Engineer: The binder covers a surface on a MADF domain-containing protein from Neoptera: a greasy helix near the C-terminus, its flanking loops, and a neighbouring patch rich in arginine and lysine.

The target is: MSSQQRGIKFNDTETTRFLELYSMEKVLYDSSLEEYRDRDLRAAAAKRISHELNIPGFGPKEVISKFKNLRSSFCQELKKISDSARSGKGTDDIYKPKVFWFDQMNSFIRPFVQQRPTQSNLVNTFFLLLPS

The starting design, a 69-residue minibinder, is: SLEELLKKYGSDNLSAKEMKSFIKDLIELYKKNGIKFDLSKFSNELFAQLDDYFEDYDEFEDFLKKNFQ

Modelled complex:
């Protein structure tokens, strides 16, 4: 009961603080950095975030997992915007994100997330790794 | 065949386990056709696309190396 409430669910203030701290650790999301693949640097970054949050039971692994969940929700919001702009000819309004943290996430993550990958996109990606 | 593989996994919303299984099967399909992966071409961009399915780059790289041989 208590660990589920404290380890999974963030209030608005905690979510804002989490994204603020996460945005300061470029190694965790900026794939253009050579350090992006460095396990030790990524672990140190996640540990700094978890220490600053100071939430019992919410360690470095939970930091990474929480961000992945928020990023998935963010990508879903991006898809809704895109779909409404393309196929919503009968609507006067483009879809507006429902999550309050959208602009905060968008401010730092947007260049590093594209479309949500599909099976066929992954096939094409792996195809590019082959000697041609 | 690639068509048979895509039908086997039939969904765009694969779990991490399903996605790893798909990648494993894809590697095996390419190997059966005599195609050899160049491990030096692994990139942060490939890892970033698969980030939702692996905990870190080391897990990603170990998974690929294991299934490669």
């Amino acid at each position: 009961m208590s660990s589920q409430q404290r380890g999974i669910k963030f209030n608005d203030t905690e979510t804002t603080r989490f994204l603020e701290l996460y945005s300061m650790e470029k190694v965790l999301y900026d794939s253009s950095l050579e350090e992006y693949r460095d396990r030790d640097l990524r672990a140190a970054a996640a540990k700094r975030i978890s220490h600053e949050l100071n939430i019992p039971g919410f360690g470095p692994k939970e930091v990474i997992s929480k961000f992945k969940n928020l990023r998935s929700s963010f990508c879903q919001e991006l898809k809704k915007i895109s779909d409404s702009a393309r196929s919503g000819k009968g609507t006067d309004d483009i879809y507006k994100p429902k999550v309050f943290w959208f602009d905060q996430m968008n401010s730092f993550i947007r260049p590093f997330v594209q479309q949500r990958p599909t099976q066929s996109n992954l096939v094409n990606t792996f195809f590019l790794l082959l000697p041609s | 065949s690639l068509e048979e593989l895509l039908k086997k996994y039939g969904s765009d919303n694969l779990s991490a386990k399903e996605m790893k299984s798909f990648i494993k099967d894809l590697i095996e399909l390419y190997k059966k056709n005599g195609i050899k992966f160049d491990l030096s071409k692994f990139s942060n961009e490939l890892f970033a696309q698969l980030d939702d399915y692996f905990e870190d780059y080391d897990e990603f790289e170990d998974f690929l190396k294991k299934n490669f041989q």

Analyst: All structures and binding effects here come from computation rather than measurement. Each trial is compared with the parent sequence, meaning the best design so far.

Engineer: Does L6F with N13V and F22D improve binding, or is it a liability?

Analyst: Neither; it's predicted to be neutral. Binder L6 and F22 both rest against target Q119. F6 loses that contact, D22 only grazes Q119 and L122, and V13 gives up a faint touch on target R116. Binder I23 gains contact with target L122, which may compensate. The parent stays.

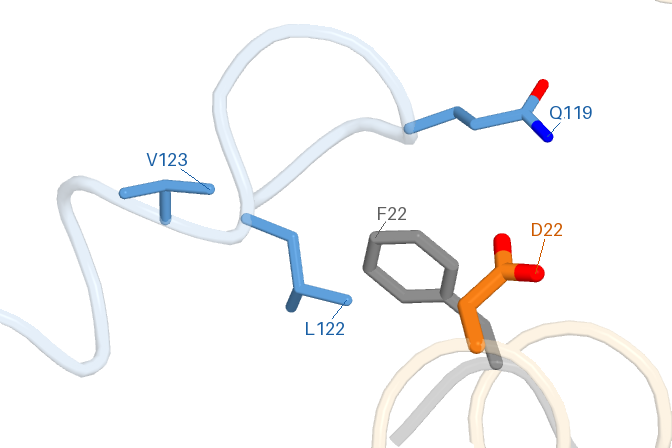
F22D beside target Q119, L122 and V123, with the old side chain gray, the new one orange and target residues blue. These views use one predicted model apiece and draw its polar contacts as dashes; the description keeps to bonds found in a majority of the models.

Engineer: Do L14K and D58G make this a better or a worse binder?

Analyst: Neither; predicted binding stays comparable. Binder position 14 loses its contact with target Q119, and G58 trades a salt bridge to target R39 for a backbone hydrogen bond. New backbone bonds to target Q119 and R37 may offset the losses. Neither substitution is kept.

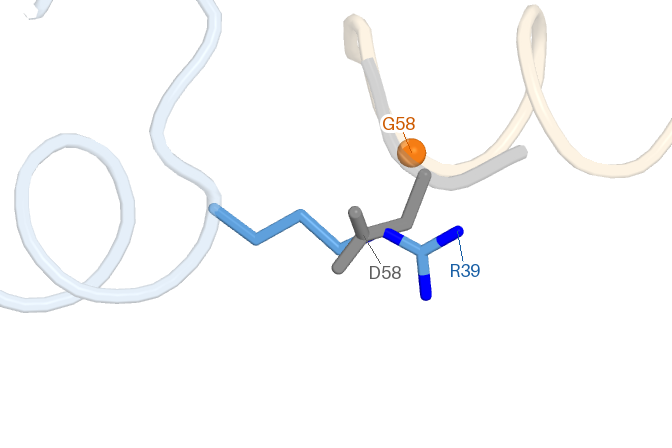
D58G beside target R39.

Engineer: How does the L6E, D56S variant stack up against the parent sequence?

Analyst: Behind it, with no reliable binding pose predicted. In the parent, binder L6 lies against target Q119, while D56 only brushes target R39. A charge may suit position 6 poorly, but the two effects can't be separated.

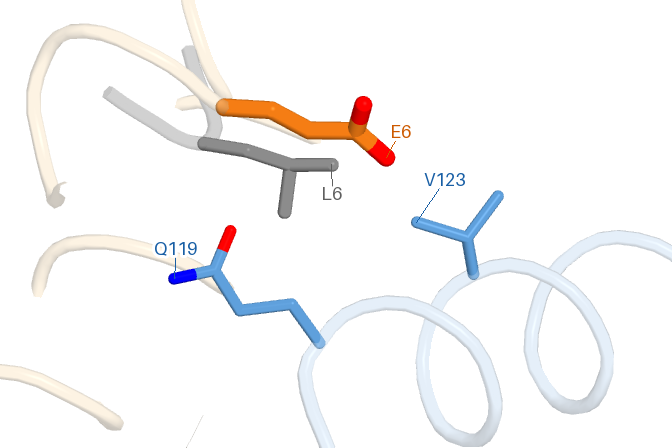
L6E with target Q119 and V123.

Engineer: I need a binder at least as good as the parent. Does K41R with E55Q clear that bar?

Analyst: No, it's predicted to fall short, and its placement is uncertain. Binder K41 lies along target L129 and hydrogen-bonds to the backbone of L130; E55 hardly reaches target K68. Both substitutions are chemically mild, and those contacts don't explain the drop.

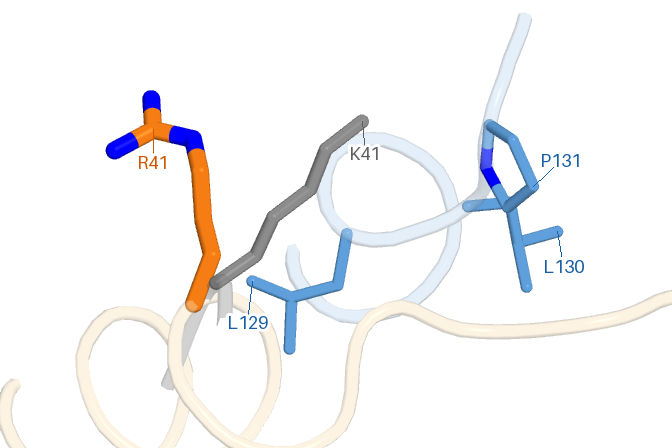
K41R laid onto the earlier design's pose, near target L129, L130 and P131.

Engineer: Are S11I, K41E and N44E predicted to strengthen or weaken binding?

Analyst: To weaken it, leaving no dependable pose. Binder S11 bonds through its backbone to target Q119, and K41 holds the end of the target helix. Binder N44, in helix 3, hydrogen-bonds to target R37 and the backbones of S31 and L33. Glutamate can't donate hydrogen bonds as lysine and asparagine do, which may be the cost.

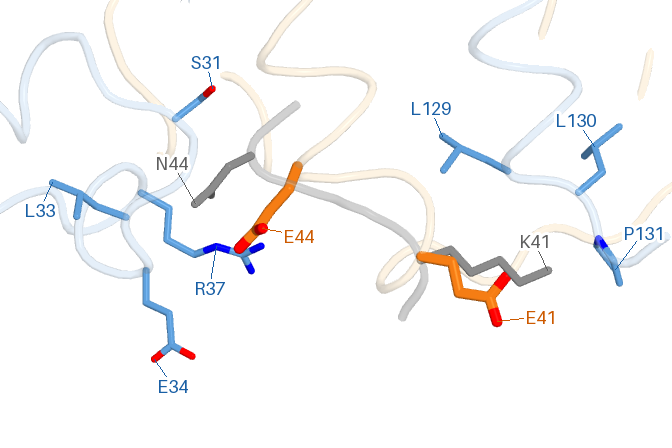
N44E and K41E laid onto the earlier design's pose, near target S31, L33, R37 and L130.

Engineer: What's your verdict on K41R with L50H: a help, a hindrance, or neither?

Analyst: Neither, in the prediction, so the parent stays. Binder R41 still lies along target L129 but bonds to the backbone of L128 instead of L130. H50 loosens the leucine's contact with target L122, while binder D51 gains a salt bridge to target R116. Arginine at 41 is therefore tolerable in some company.

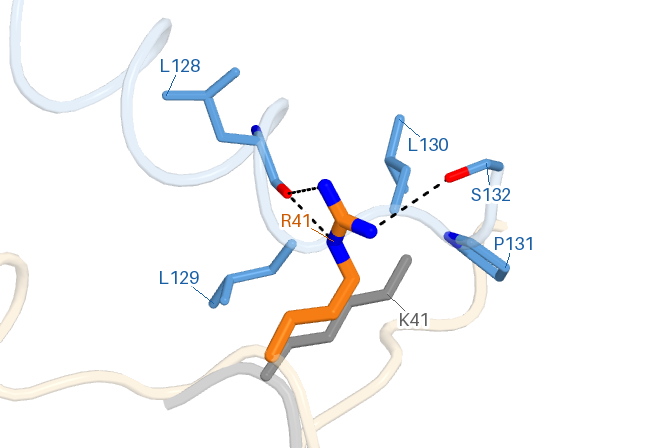
K41R beside target L128, L129 and L130.

Engineer: Do I27F and F42M improve binding, or are they a liability?

Analyst: They improve predicted binding, and both are carried forward. Binder I27, in helix 2, has no lasting hold on the target, whereas F27 reaches target F126. M42 touches target L129 more lightly than phenylalanine does. The new aromatic pairing is the likelier source of the gain, though it isn't isolated.

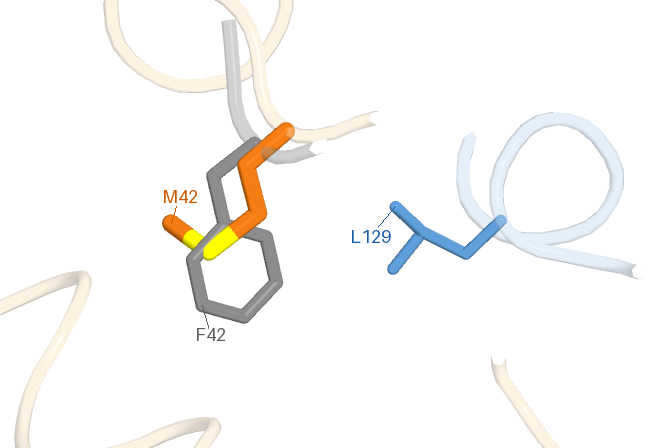
F42M beside target L129.

Engineer: Do F37M, D38L and E45V give a better or a worse binder?

Analyst: A much worse one in the prediction, with no settled pose. In the parent's loop, binder F37 covers target L129 and L130, and D38 makes a backbone-to-backbone hydrogen bond with L129. Binder E45 only skims target S31 and S32. Replacing acidic residues with greasy ones might unsettle this region, but the cause is unclear.

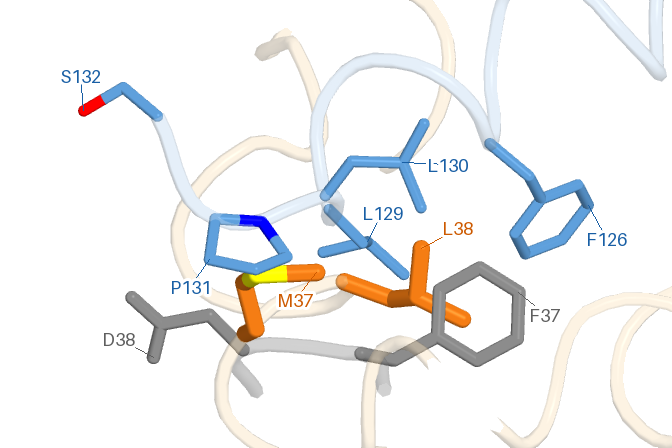
F37M and D38L laid onto the earlier design's pose, near target F126, L129 and L130.

Engineer: How does A16N with Y30F stack up against the parent?

Analyst: Far ahead on predicted binding, and both join the parent sequence. Binder A16 makes no steady contact, but N16 hydrogen-bonds to target R116, as does the backbone of binder L14 now. Binder Y30 only grazes target V123 and F127, whereas F30 settles against F126 and F127. Shedding the hydroxyl plausibly suits that oily surface, though either substitution could supply the gain.

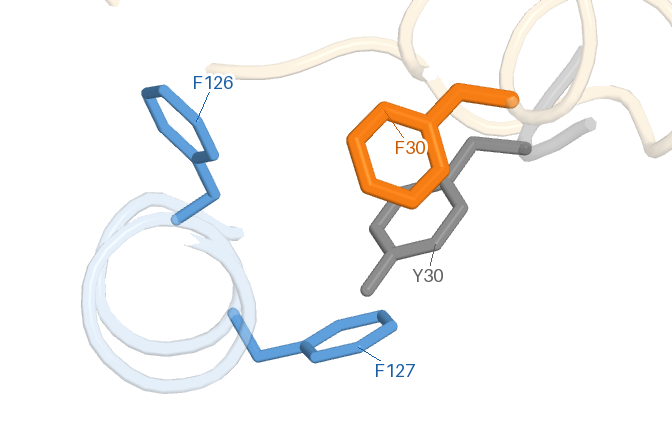
Y30F with target F126 and F127, the old binder laid onto the new pose.

Engineer: Does L6P with E45D at least match the parent?

Analyst: No, predicted binding falls short. Binder D45 keeps the backbone bond to target Q114 and adds a hydrogen bond to S31. But P6 scarcely reaches target Q119, binder Y9 and M19 lose Q119 too, and L2 leaves target V123. Proline probably disturbs helix 1, loosening its neighbours.

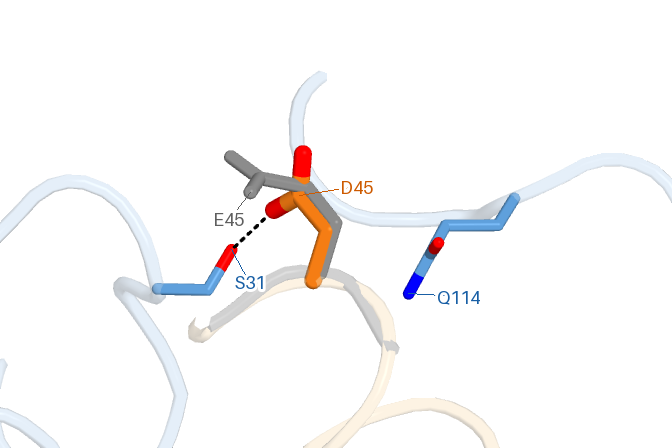
E45D beside target S31 and Q114.

Engineer: Should M42Q and E55Y strengthen or weaken binding?

Analyst: They're predicted to weaken it sharply, and the complex has no trustworthy arrangement. Binder M42 sits against target L129 and bonds through its backbone to target R37; E55 is marginal, near target S65 and K68. Phenylalanine and methionine both serve at 42, so glutamine may be too polar, although E55Y could contribute.

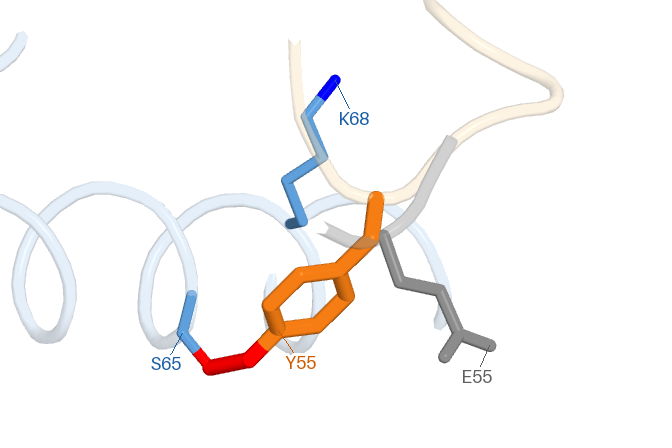
E55Y near target S65 and K68.

Engineer: Are S11W, L14A and S15Q a help, a hindrance, or neither?

Analyst: A large predicted hindrance. Binder W11 loses serine's backbone bond to target Q119. A14 keeps its backbone bond to target R116 but no longer reaches Q119, and position 15 still only brushes R116. Tryptophan may distort this loop; losing L14's contact is a less convincing explanation, since the L14K variant holds level.

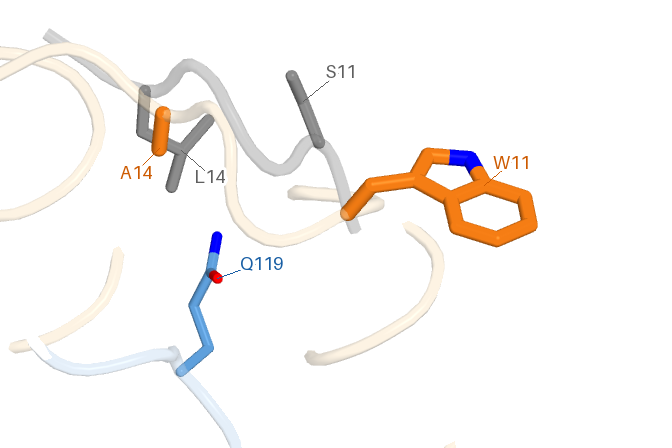
L14A and S11W around target Q119.

Engineer: Is K41Y with E45H an improvement or a liability?

Analyst: A severe predicted liability, with no credible pose. Binder K41 lies across target L129 and L130 and bonds to the L130 backbone, while E45's backbone bonds to target Q114. A rigid ring may imitate lysine's flexible reach poorly, but histidine's share is unknown.

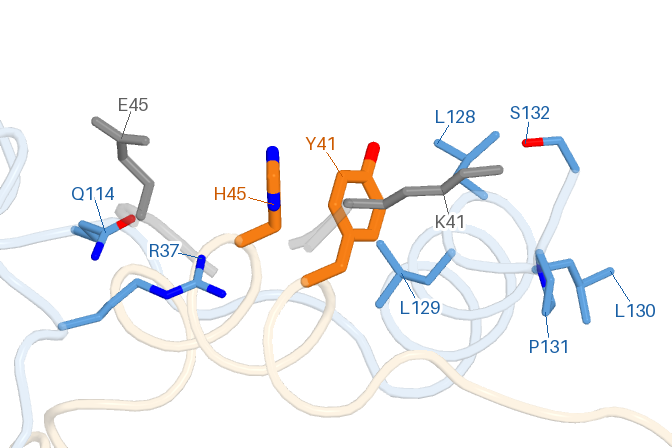
K41Y and E45H laid onto the earlier design's pose, near target Q114, L129 and L130.

Engineer: Is the binder better or worse with M19R and D52W?

Analyst: Much worse, as modelled. Binder residue 19 leaves target Q119 for R116 and the backbone of P117. W52 spreads over target R71, C75, V113 and Q114 but forfeits the salt bridge to R71. Binder L14 and N16 also lose their hydrogen bonds to target R116. The added packing apparently can't repay those polar losses.

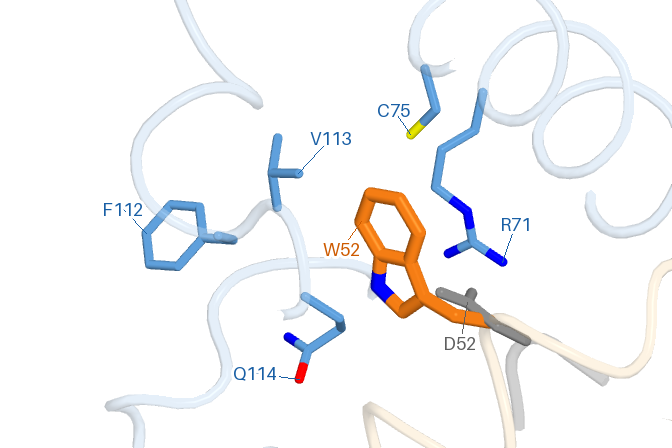
D52W among target R71, C75, V113 and Q114.

Engineer: Where does M42E with F47Q stand against the parent?

Analyst: Far behind it in the prediction, without a convincing pose. Binder M42 leans on target L129, and F47, in helix 3, lies against target Y36 and R37. Both substitutions put polar groups where nonpolar side chains meet the target, a plausible cause that also fits the M42Q variant.

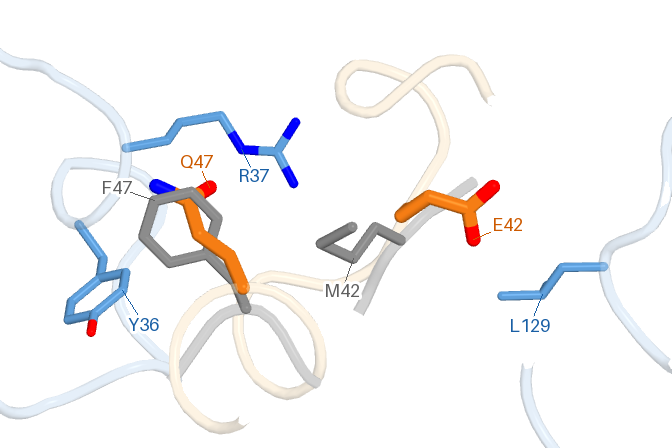
M42E and F47Q near target Y36, R37 and L129.

Engineer: Is the E28K, F37P, D51I variant at least as good as the parent?

Analyst: Yes, it's predicted to surpass it, and all three are carried forward. Binder position 28 stays off the interface. P37 keeps only L130 from phenylalanine's contacts with target F126, F127, L129 and L130, and I51 gives up salt bridges to target R42 and K68. Meanwhile, binder S43 and N44 gain hydrogen bonds to target R37. The direct contacts don't explain the gain; proline may set the loop in a useful shape.

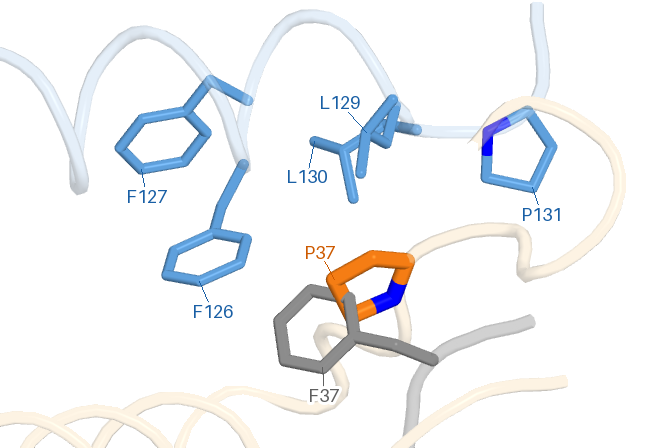
F37P with target F126, F127, L129 and L130.

Engineer: Are M19Q and F22Y expected to strengthen or weaken binding?

Analyst: To weaken it greatly, by prediction. Both helix 2 positions start out resting on target Q119, and both new side chains hydrogen-bond to it. Yet binder Y9, S15 and E45 lose backbone bonds to target Q119, R116 and Q114, respectively. The new bonds may come at the price of the surrounding fit.

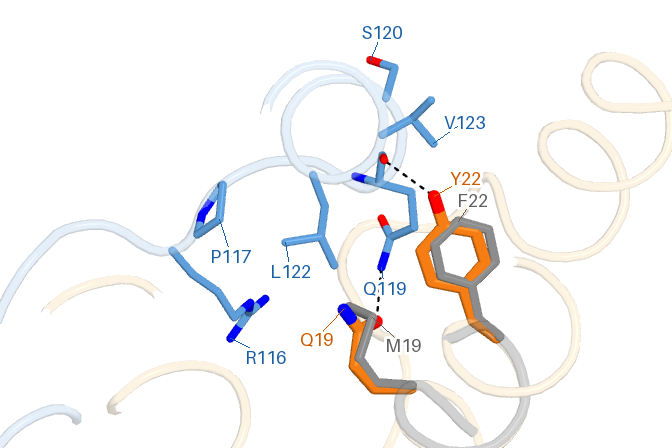
F22Y and M19Q near target R116, Q119 and L122.

Engineer: What's the verdict on M19F with L46F: help, hindrance, or neither?

Analyst: A major predicted hindrance. Binder residue 19 shifts from target Q119 to L122, and F46 extends leucine's contact with target T125 to L122 and F126. But binder L14 and S15 lose their backbone bonds to target R116. The larger rings may crowd the target helix and displace that loop.

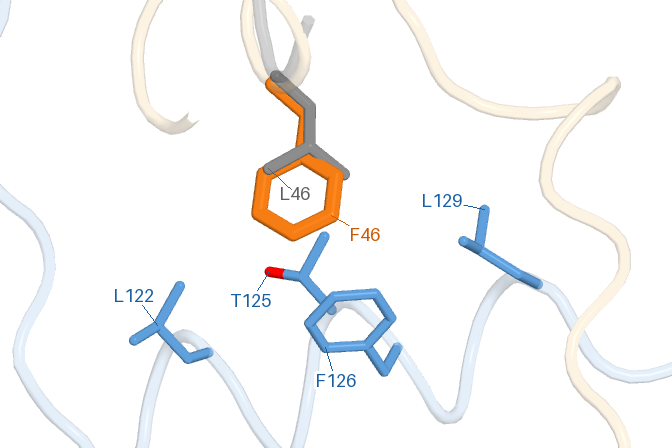
L46F against target L122, T125 and F126.

Engineer: Do F27K, K41E and N67I improve binding, or are they a liability?

Analyst: They're a heavy predicted liability, and no pose is well defined. K27 removes the binder ring that meets target F126, and E41 can't donate lysine's bond to the target L130 backbone. Binder N67 has no persistent contact to lose. The charged replacements are the likelier causes.

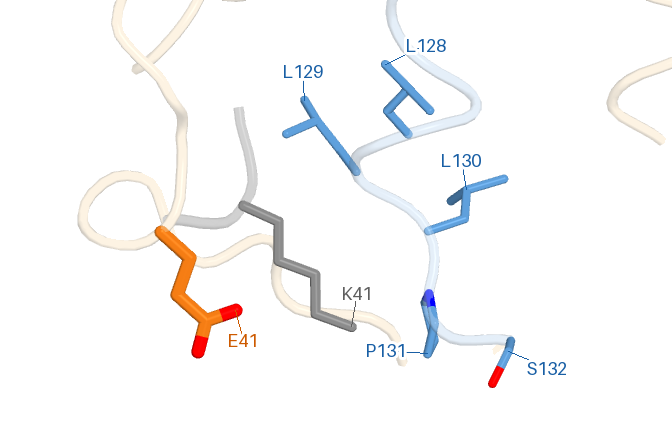
K41E near target L128, L129 and L130.

Engineer: Which design comes out best overall?

Analyst: The one carrying A16N, I27F, E28K, Y30F, F37P, F42M and D51I. Its predicted binding is far better than the start's, with a confidently modelled interface.

Its sequence is: SLEELLKKYGSDNLSNKEMKSFIKDLFKLFKKNGIKPDLSKMSNELFAQLIDYFEDYDEFEDFLKKNFQ

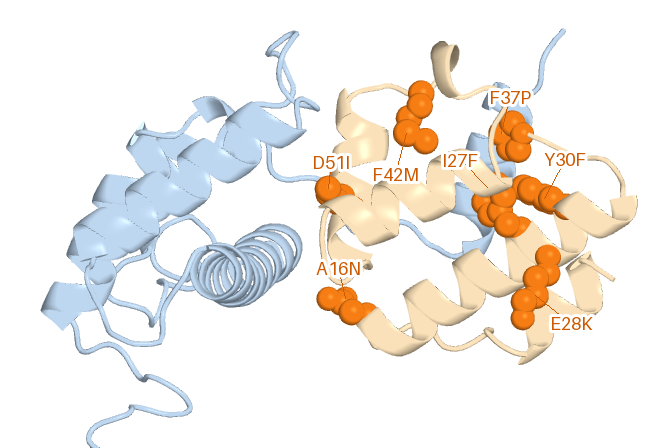
The final complex, with the target pale blue, the binder pale orange and side chains that differ from the start as orange spheres.

Engineer: So what does this target want from a binder?

Analyst: The predictions favor nonpolar cover for the target helix around V123, F126 and F127, supplied by binder L26, F27, F30 and L50. Around it they favor hydrogen bonds: binder N16 and the backbones of residues 9, 11, 14 and 15 to target R116 and Q119, and lysine or possibly arginine at 41 to the backbone near target L130. On the neighbouring patch they favor binder N44 and F47 against target Y36 and R37, and D52 paired with target R71.

They also favor keeping methionine at 19 and a nonpolar residue at 42. They disfavor proline in helix 1, charge at 27, glutamate at 41, and extra bulk or new bonds that cost the backbone bonds to target R116 and Q119. Because every trial combines substitutions, these position-by-position preferences remain inferences.